# Mutating a minibinder against a bacterial acyl dehydratase

A tyrosine on one strand of the target, a bacterial acyl dehydratase, is the landmark of this site. The starting 66-residue minibinder meets it three ways, pairing a strand with its backbone and resting both a loop and a helix against it.

Target sequence: MNVGDTRTLELPRISRTTLALYAGASGDHNPAHIDIDACREVGIDDVFAHGMLSMAYLGHLLTDWVPQNKIRSYSVRFAAVTPVNAEPTCRGTVVRVEGSLAHLDLTTTLPDGTVTLRGTAVVTT

Starting binder: GETITVNFEEVSDEDFEEAKEASKEVKENFNEKGDYKATAKALKKLRKLLKKHPGALQALVGSELN

Folding the sequences together gives this model.
């Protein structure tokens, strides 16, 4: 890995079915991810993806790039919600290399330019 | 915004691959076969694995359900 190396992963639409399956798998049954009527009762137009699911999409970019056992740490800040039916794009850039460690800057963006996640990772090379 | 950090040193390659396989079983049994008993069984297996490594596997594996 060299400073300036980049990788992009374009994701298919995050469907209501995917949110339902993830709720079952994760045990996160927050109605904000499941129940449009509950969302609308509190002024939210529709359900949105679990934060951890959005982190998993960005994590997929990492595991496509390096073996899972070479990922030392992975951190994200949730900057905006990911709406249902969104098609996010994940990007990573190598910003620093120190010996056998590479430091990555990570983002997830929506087609309208909204940044939903900003993150970092440390990987061994 | 909230910040979440995970450390993967404690996640074995075996557990990671098992979680990916269980995720594919969930998707396949639900979307392709319509086998909802098999889907529920695969979901139970996946949930057990995710509980073993709270946060870490969720941060890597959920994309396989899409």
């Amino acid at each position: 890995m060299n400073v300036g190396d980049t990788r992009t992963l374009e994701l298919p639409r995050i469907s209501r079915t995917t949110l339902a399956l993830y709720a079952g798998a994760s045990g996160d049954h927050n109605p904000a991810h499941i129940d449009i009527d509950a969302c609308r009762e509190v002024g939210i137009d529709d359900v949105f993806a679990h934060g951890m699911l959005s982190m998993a999409y960005l994590g997929h970019l990492l595991t496509d790039w390096v073996p899972q056992n070479k990922i030392r740490s992975y951190s994200v800040r949730f900057a905006a919600v990911t709406p249902v039916n969104a098609e996010p794009t994940c990007r990573g850039t190598v910003v620093r290399v120190e010996g056998s460690l590479a430091h990555l800057d990570l983002t997830t963006t929506l087609p309208d330019g909204t940044v939903t996640l900003r993150g970092t990772a440390v990987v061994t090379t | 915004g909230e910040t979440i950090t995970v450390n993967f040193e404690e996640v074995s390659d075996e557990d990671f691959e098992e979680a990916k396989e269980a995720s594919k079983e969930v998707k396949e049994n639900f979307n392709e076969k319509g086998d909802y008993k098999a889907t529920a069984k695969a979901l139970k297996k996946l949930r057990k694995l995710l509980k073993k490594h709270p946060g870490a596997l969720q941060a890597l594996v959920g994309s396989e359900l899409n």

That tyrosine is target Y74. The binder's first strand runs alongside it toward target F78, while its third helix lies against the target helix bearing M55, H60 and T63. Its first two helices and its tail cover another target helix, which carries T17, L21, Y22 and A25.

All structures here are modelled, and the effects on binding are predicted from them rather than measured. Each mutant is compared with the parent sequence, the best design up to that point. Residues belong to the binder unless marked as the target's.

Mutant 1. The predicted change in binding for V61Y is a decrease. V61, in the loop after the third helix, only grazes target A56. The much larger tyrosine brushes target Y22 as well but settles against neither, so it seems to add bulk without useful packing.

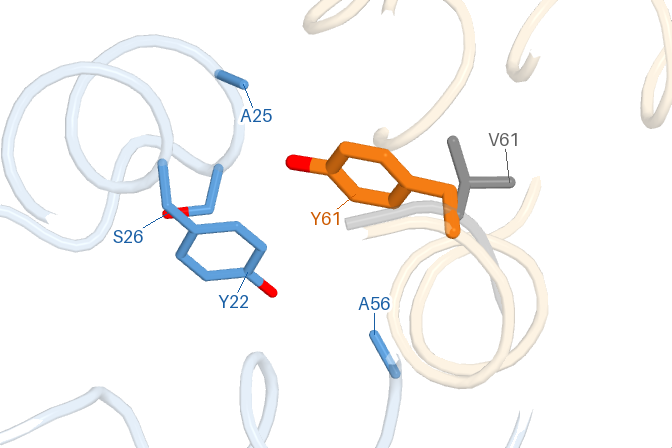
V61Y, with the old side chain in gray, the new one in orange, and target Y22, A25, S26 and A56 in blue. These views use one predicted model apiece and draw its polar contacts as dashes; the discussion ignores those that don't recur across predictions.

Mutant 2. If you make L46F, predicted binding goes down sharply. Either side chain rests on target A25 from the second helix, but with phenylalanine, L50 loses target A25 and L65 loses target L21. The ring may be too large here, propping its neighbours off the surface.

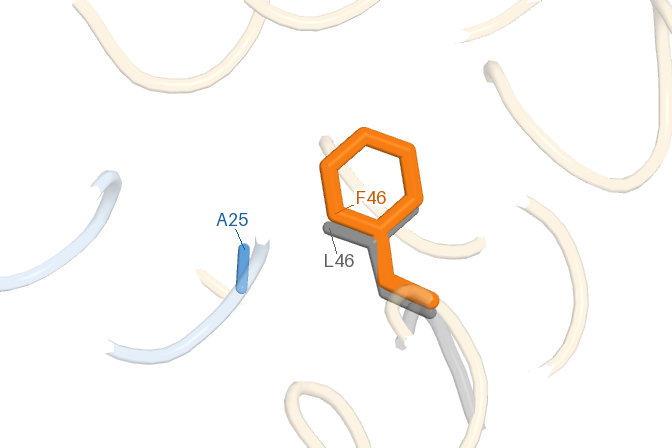
L46F beside target A25.

Mutant 3. Swapping in L50A and N66Q is expected to leave a weaker binder. Alanine hardly reaches target A25, which the leucine covered. At the C-terminus, glutamine gives up hydrogen bonds to target T18 and the target P12 backbone for one to target Y57. Either mutation could be responsible.

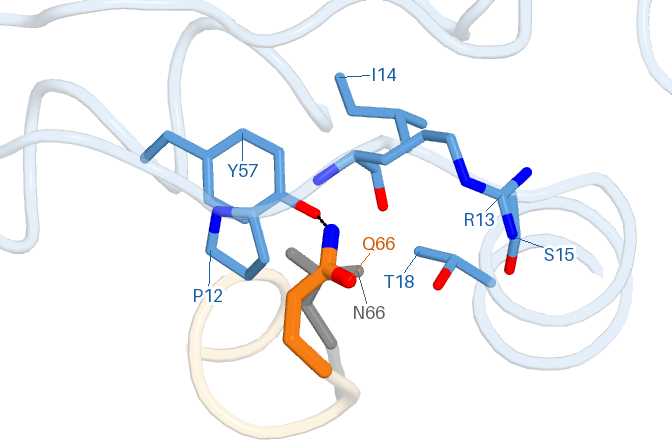
N66Q among target residues including P12, T18 and Y57.

Mutant 4. The V26I and R47E mutant is predicted to bind less strongly. In the first helix, isoleucine lies on target L21 just as valine did. In the second, glutamate loses arginine's packing on target A25 and its hydrogen bond to the target G24 backbone. That makes R47E the likelier cause, though it is not tested alone.

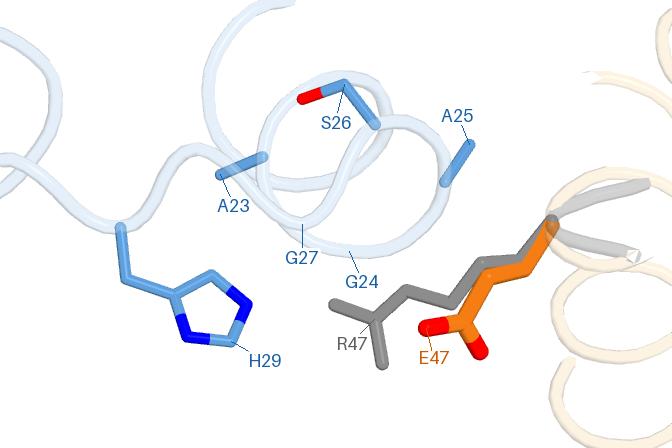
R47E near target G24, A25 and G27.

Mutant 5. For F8H with A59I, the computed effect is a decrease in binding. In the loop after the strand, histidine hydrogen-bonds to the target I71 backbone but gives up phenylalanine's contact with target Y74. Isoleucine keeps target Y74 but loses target M55, and neighbouring L60 comes off target G59 and T63. The new polar contacts apparently cannot repay the lost packing.

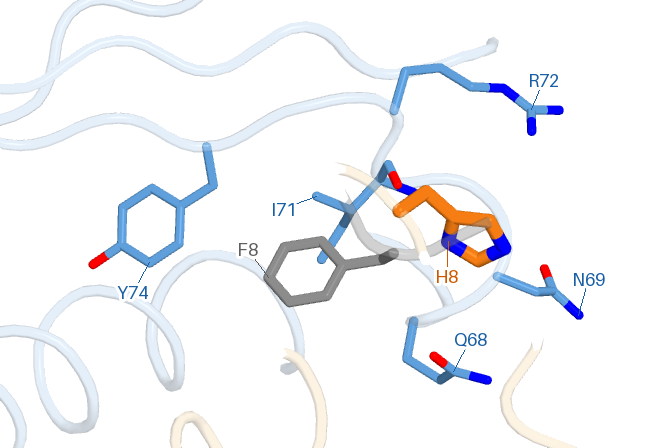
F8H with target N69, I71, R72 and Y74.

Mutant 6. Make G1S and A59G together, and modelled binding goes down. The N-terminal serine gains contact with target R77, while glycine removes the methyl group that sat against target M55 and Y74. Glycine also tends to loosen helices, so A59G plausibly outweighs any gain at the terminus.

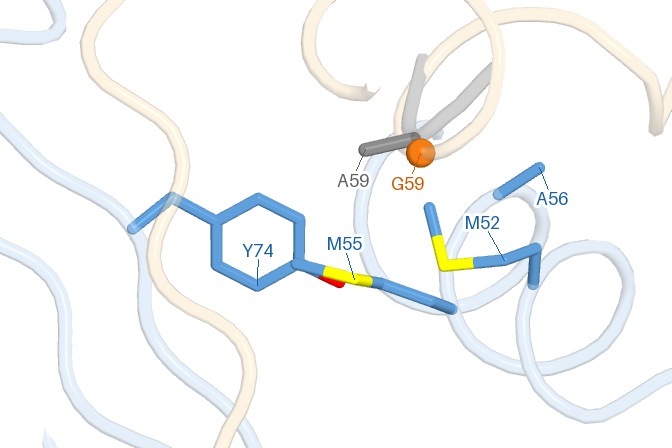
A59G facing target M52, M55, A56 and Y74.

Mutant 7. Introducing G55V and A59M gives a binder predicted to be weaker. Valine, in the loop before the third helix, skims target M52 much as glycine did. Methionine reaches target M52 and M55 but leaves target Y74, and L60 slips off target G59. Alanine may be the size that fits position 59, although each replacement comes with a second mutation.

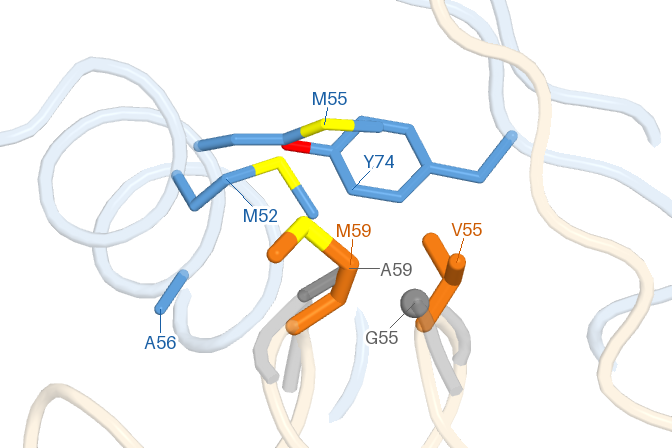
A59M and G55V with target M52, M55, A56 and Y74.

Mutant 8. The N31Y and Q58E mutant is expected to bind more strongly. N31, on the first helix, scarcely reached target T17, whereas tyrosine lies across target T17 and L21, and L43 now joins it on that leucine. Glutamate at 58 stays as loosely engaged as glutamine was. Fuller burial of target L21 is the natural explanation, but the two mutations are not separated. Both enter the parent sequence.

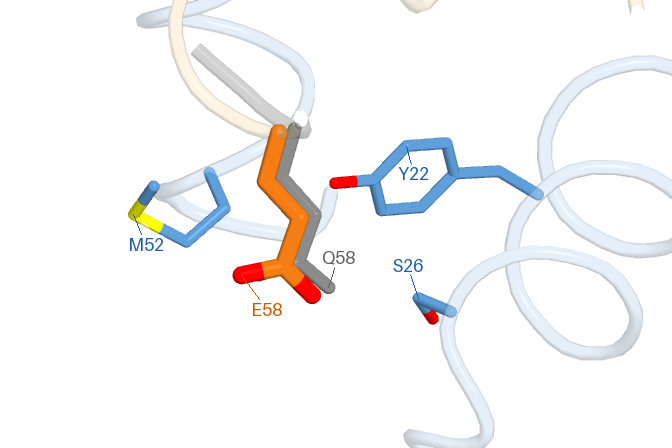
Q58E near target Y22, S26 and M52.

Mutant 9. The predicted result of Y31F is a decrease in binding. Phenylalanine still covers target T17 and L21, so the contacts do not explain the loss. The hydroxyl seems to matter, perhaps because it suits a partly exposed ring, and Y31 stays.

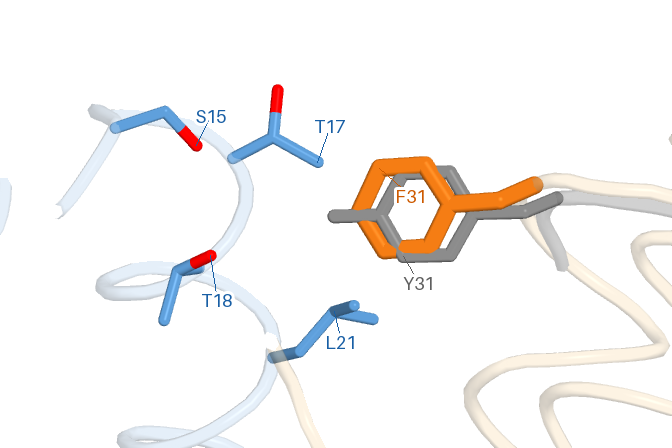
Y31F against target S15, T17, T18 and L21.

Mutant 10. If you put G62E into the tail, computed binding falls. Glycine sat lightly by target L53 and A56, and glutamate merely brushes target H60. The loop may need glycine's freedom to turn, and the new carboxylate finds no firm partner in return.

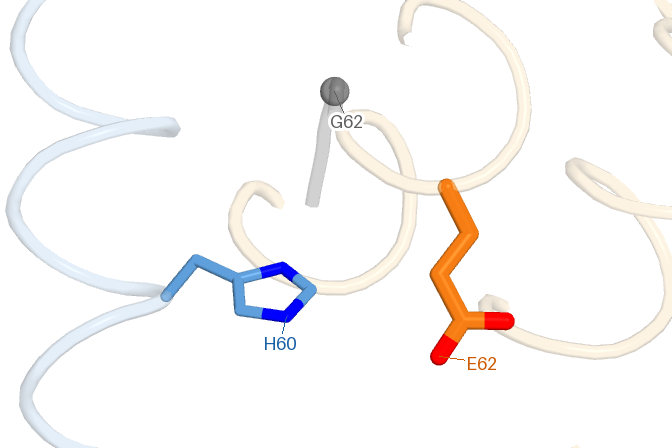
G62E near target H60, with the old binder laid onto the new pose.

Mutant 11. Swapping in V6I and Y31N is predicted to weaken the binder. Isoleucine preserves the strand's backbone hydrogen bond with target Y74. Returning to asparagine takes the ring off target T17 and L21, and L43 loses target L21 too. This fits a useful role for Y31, though V6I may share the blame.

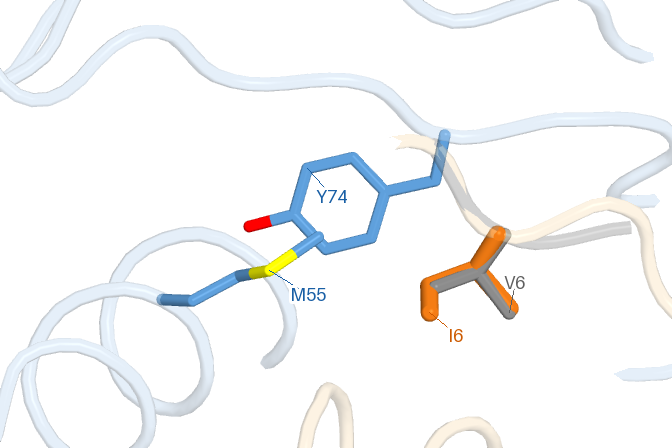
V6I beside target M55 and Y74.

Mutant 12. The G1R mutant is expected to bind about as strongly as the parent sequence. Glycine's backbone hydrogen bond with target F78 disappears, and arginine only grazes target R77. A bond at a chain end, where strands often fray, is probably worth little. The mutation is not kept.

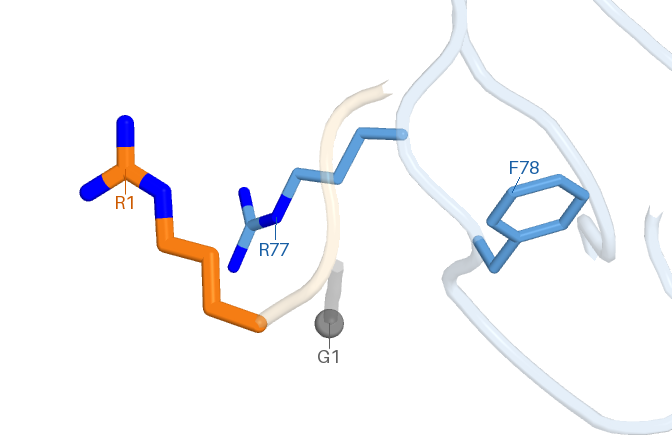
G1R beside target R77 and F78.

Mutant 13. For F16N with V61M, the modelled change in binding is a large decrease. F16 lay on target T63 and Q68 from the first helix. Asparagine offers just a hydrogen bond to target Q68, and nearby D13 lets go of target N69. Methionine at 61 finds no lasting contact. Losing the ring probably unseats this end of the helix, although F16N is not isolated.

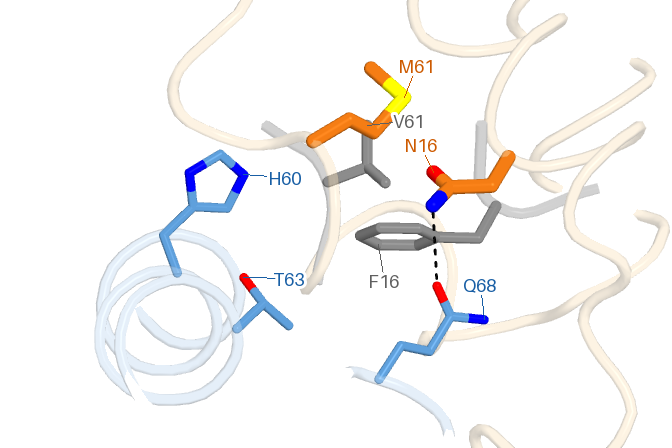
F16N and V61M with target H60, T63 and Q68.

Mutant 14. If you make I4V, predicted binding more or less stays put. Valine keeps the packing on target M55 and F78 and the pairing with target V76, adding contact with target M52 while losing a backbone hydrogen bond to target S75. Either β-branched residue appears to suit the strand, and the parent sequence retains I4.

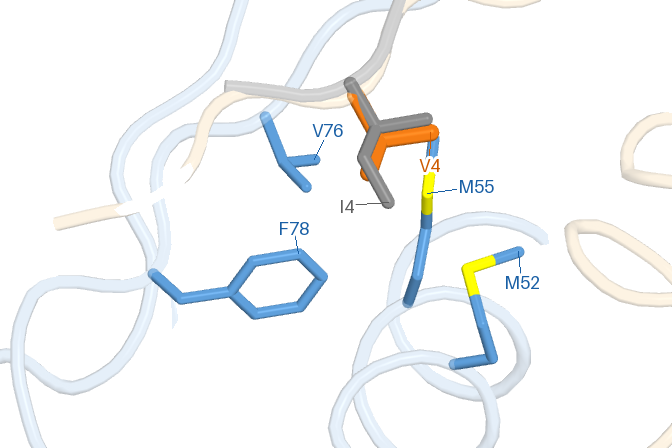
I4V among target M52, M55, V76 and F78.

Mutant 15. Swapping in L65D is predicted to leave a far stronger binder. Leucine lay on target L21 and Y22, but aspartate hydrogen-bonds to target H60, and the tail rearranges. S63 leaves target Y57 and H60 to settle on target L21, while the L60 backbone gains its own hydrogen bond to target H60. The benefit likely comes from giving that histidine better polar partners while keeping target L21 covered. D65 joins the parent sequence.

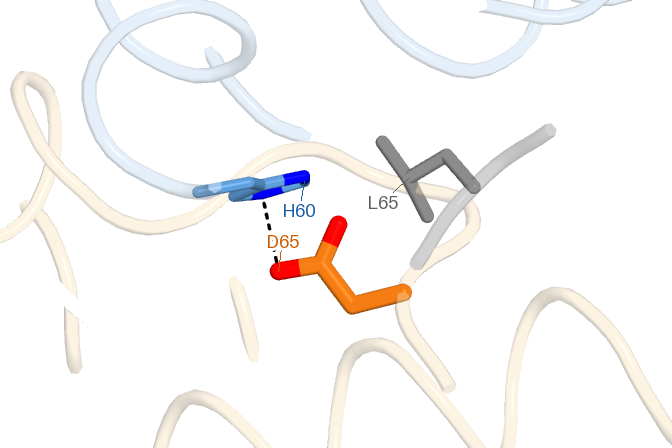
L65D and target H60, with the old binder superimposed on the new pose.

Mutant 16. The computed effect of T3S with V6L is a large decrease in binding. Position 3 makes only glancing contact before and after. Leucine adds packing on target M55, yet the backbone hydrogen bonds from I4 to target S75 and from L60 to target H60 are lost. Both mutations remove β-branching, which may make the strand less stable.

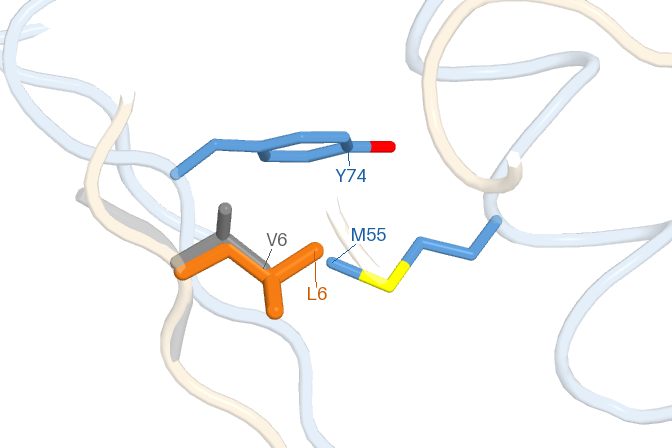
V6L, from the double mutant, with target M55 and Y74.

Mutant 17. Make V6L alone, and predicted binding goes down. Leucine again reaches target M55 and keeps the pairing with target Y74, but D65 loses its hydrogen bond to target H60, as does S63 to the target Y22 backbone. The longer side chain may shift how the binder sits. The milder loss suggests that T3S adds to the damage in the previous mutant.

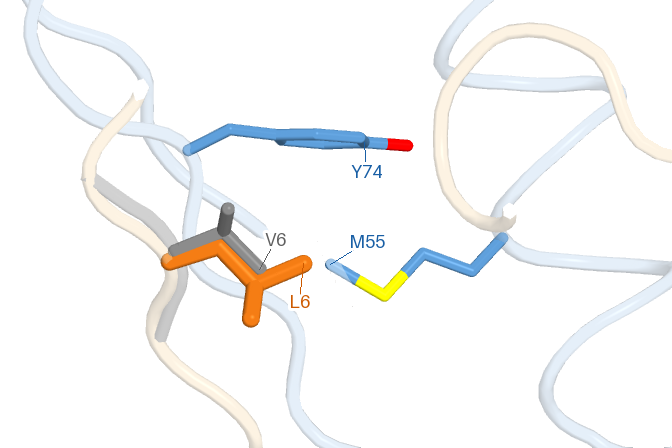
V6L on its own, with target M55 and Y74.

Mutant 18. Bringing in L50F and D65L is expected to leave a weaker binder. Phenylalanine sits more fully on target A25 than leucine did. The restored L65 returns to target Y22, and positions 60 and 65 both lose their hydrogen bonds to target H60 as S63 moves back to it. Undoing the tail's arrangement probably outweighs anything the ring adds.

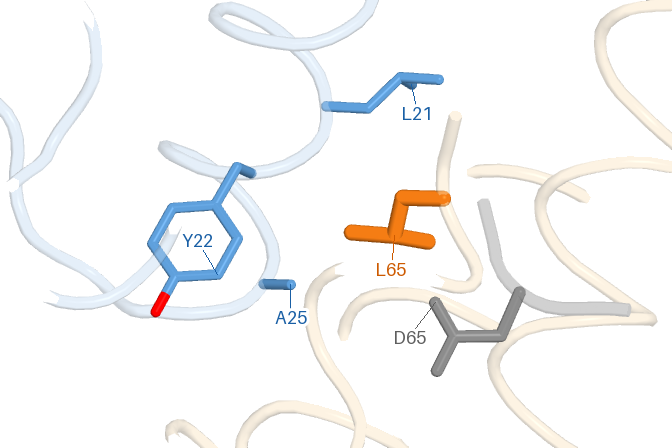
D65L with target L21, Y22 and A25, the old binder overlaid on the new pose.

Mutant 19. The I4F and D65L mutant is predicted to bind much less strongly. The tail again reverts, giving up the same bonds to target H60. On the strand, phenylalanine contacts target M52 and M55 but no longer target F78. Removing D65 could explain much of the drop, so the cost of I4F itself is uncertain.

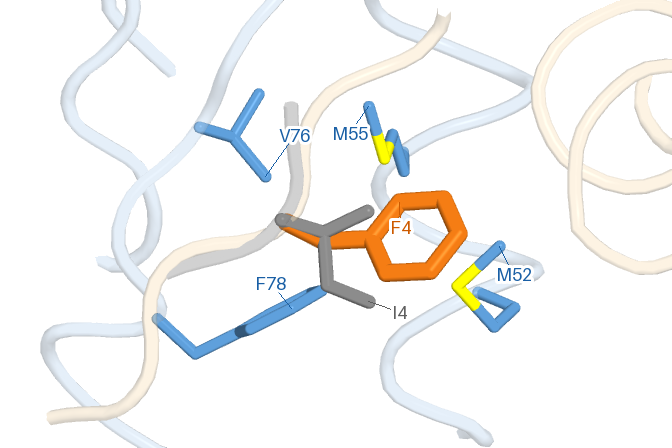
I4F among target M52, M55, V76 and F78.

The best design is mutant 15, which carries N31Y, Q58E and L65D. It is predicted to bind far more strongly than the starting binder, and its interface is modelled with confidence.

Final binder: GETITVNFEEVSDEDFEEAKEASKEVKENFYEKGDYKATAKALKKLRKLLKKHPGALEALVGSEDN

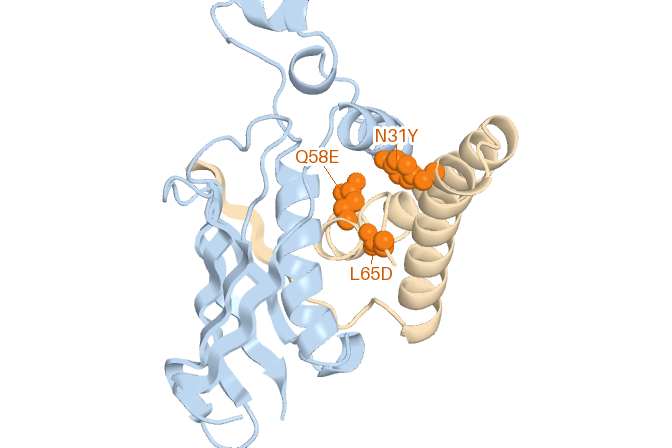
The final complex, with the target in pale blue, the binder in pale orange, and the N31Y, Q58E and L65D side chains as orange spheres.

Against this target, the predictions favor a strand paired with target Y74, V76 and F78 and built from β-branched residues: threonine at 3, isoleucine or valine at 4, and valine at 6. They favor aromatic rings at 8, against target I71 and Y74, and at 16, against target T63 and Q68, although that evidence comes from double mutants. Over target T17 and L21 they prefer tyrosine at 31, even to phenylalanine. Target A25 appears best served by leucine at 46 with arginine at 47, and target M55 and Y74 by a small alanine at 59. The clearest preference is for aspartate over leucine at 65, where it can hydrogen-bond to target H60.

The predictions disfavor extra bulk at 46 and 61, leucine at 6, and glutamate in place of G62. A larger hydrophobic side chain can gain a contact here and still lower predicted binding, so each is best judged by what happens to the rest of the interface.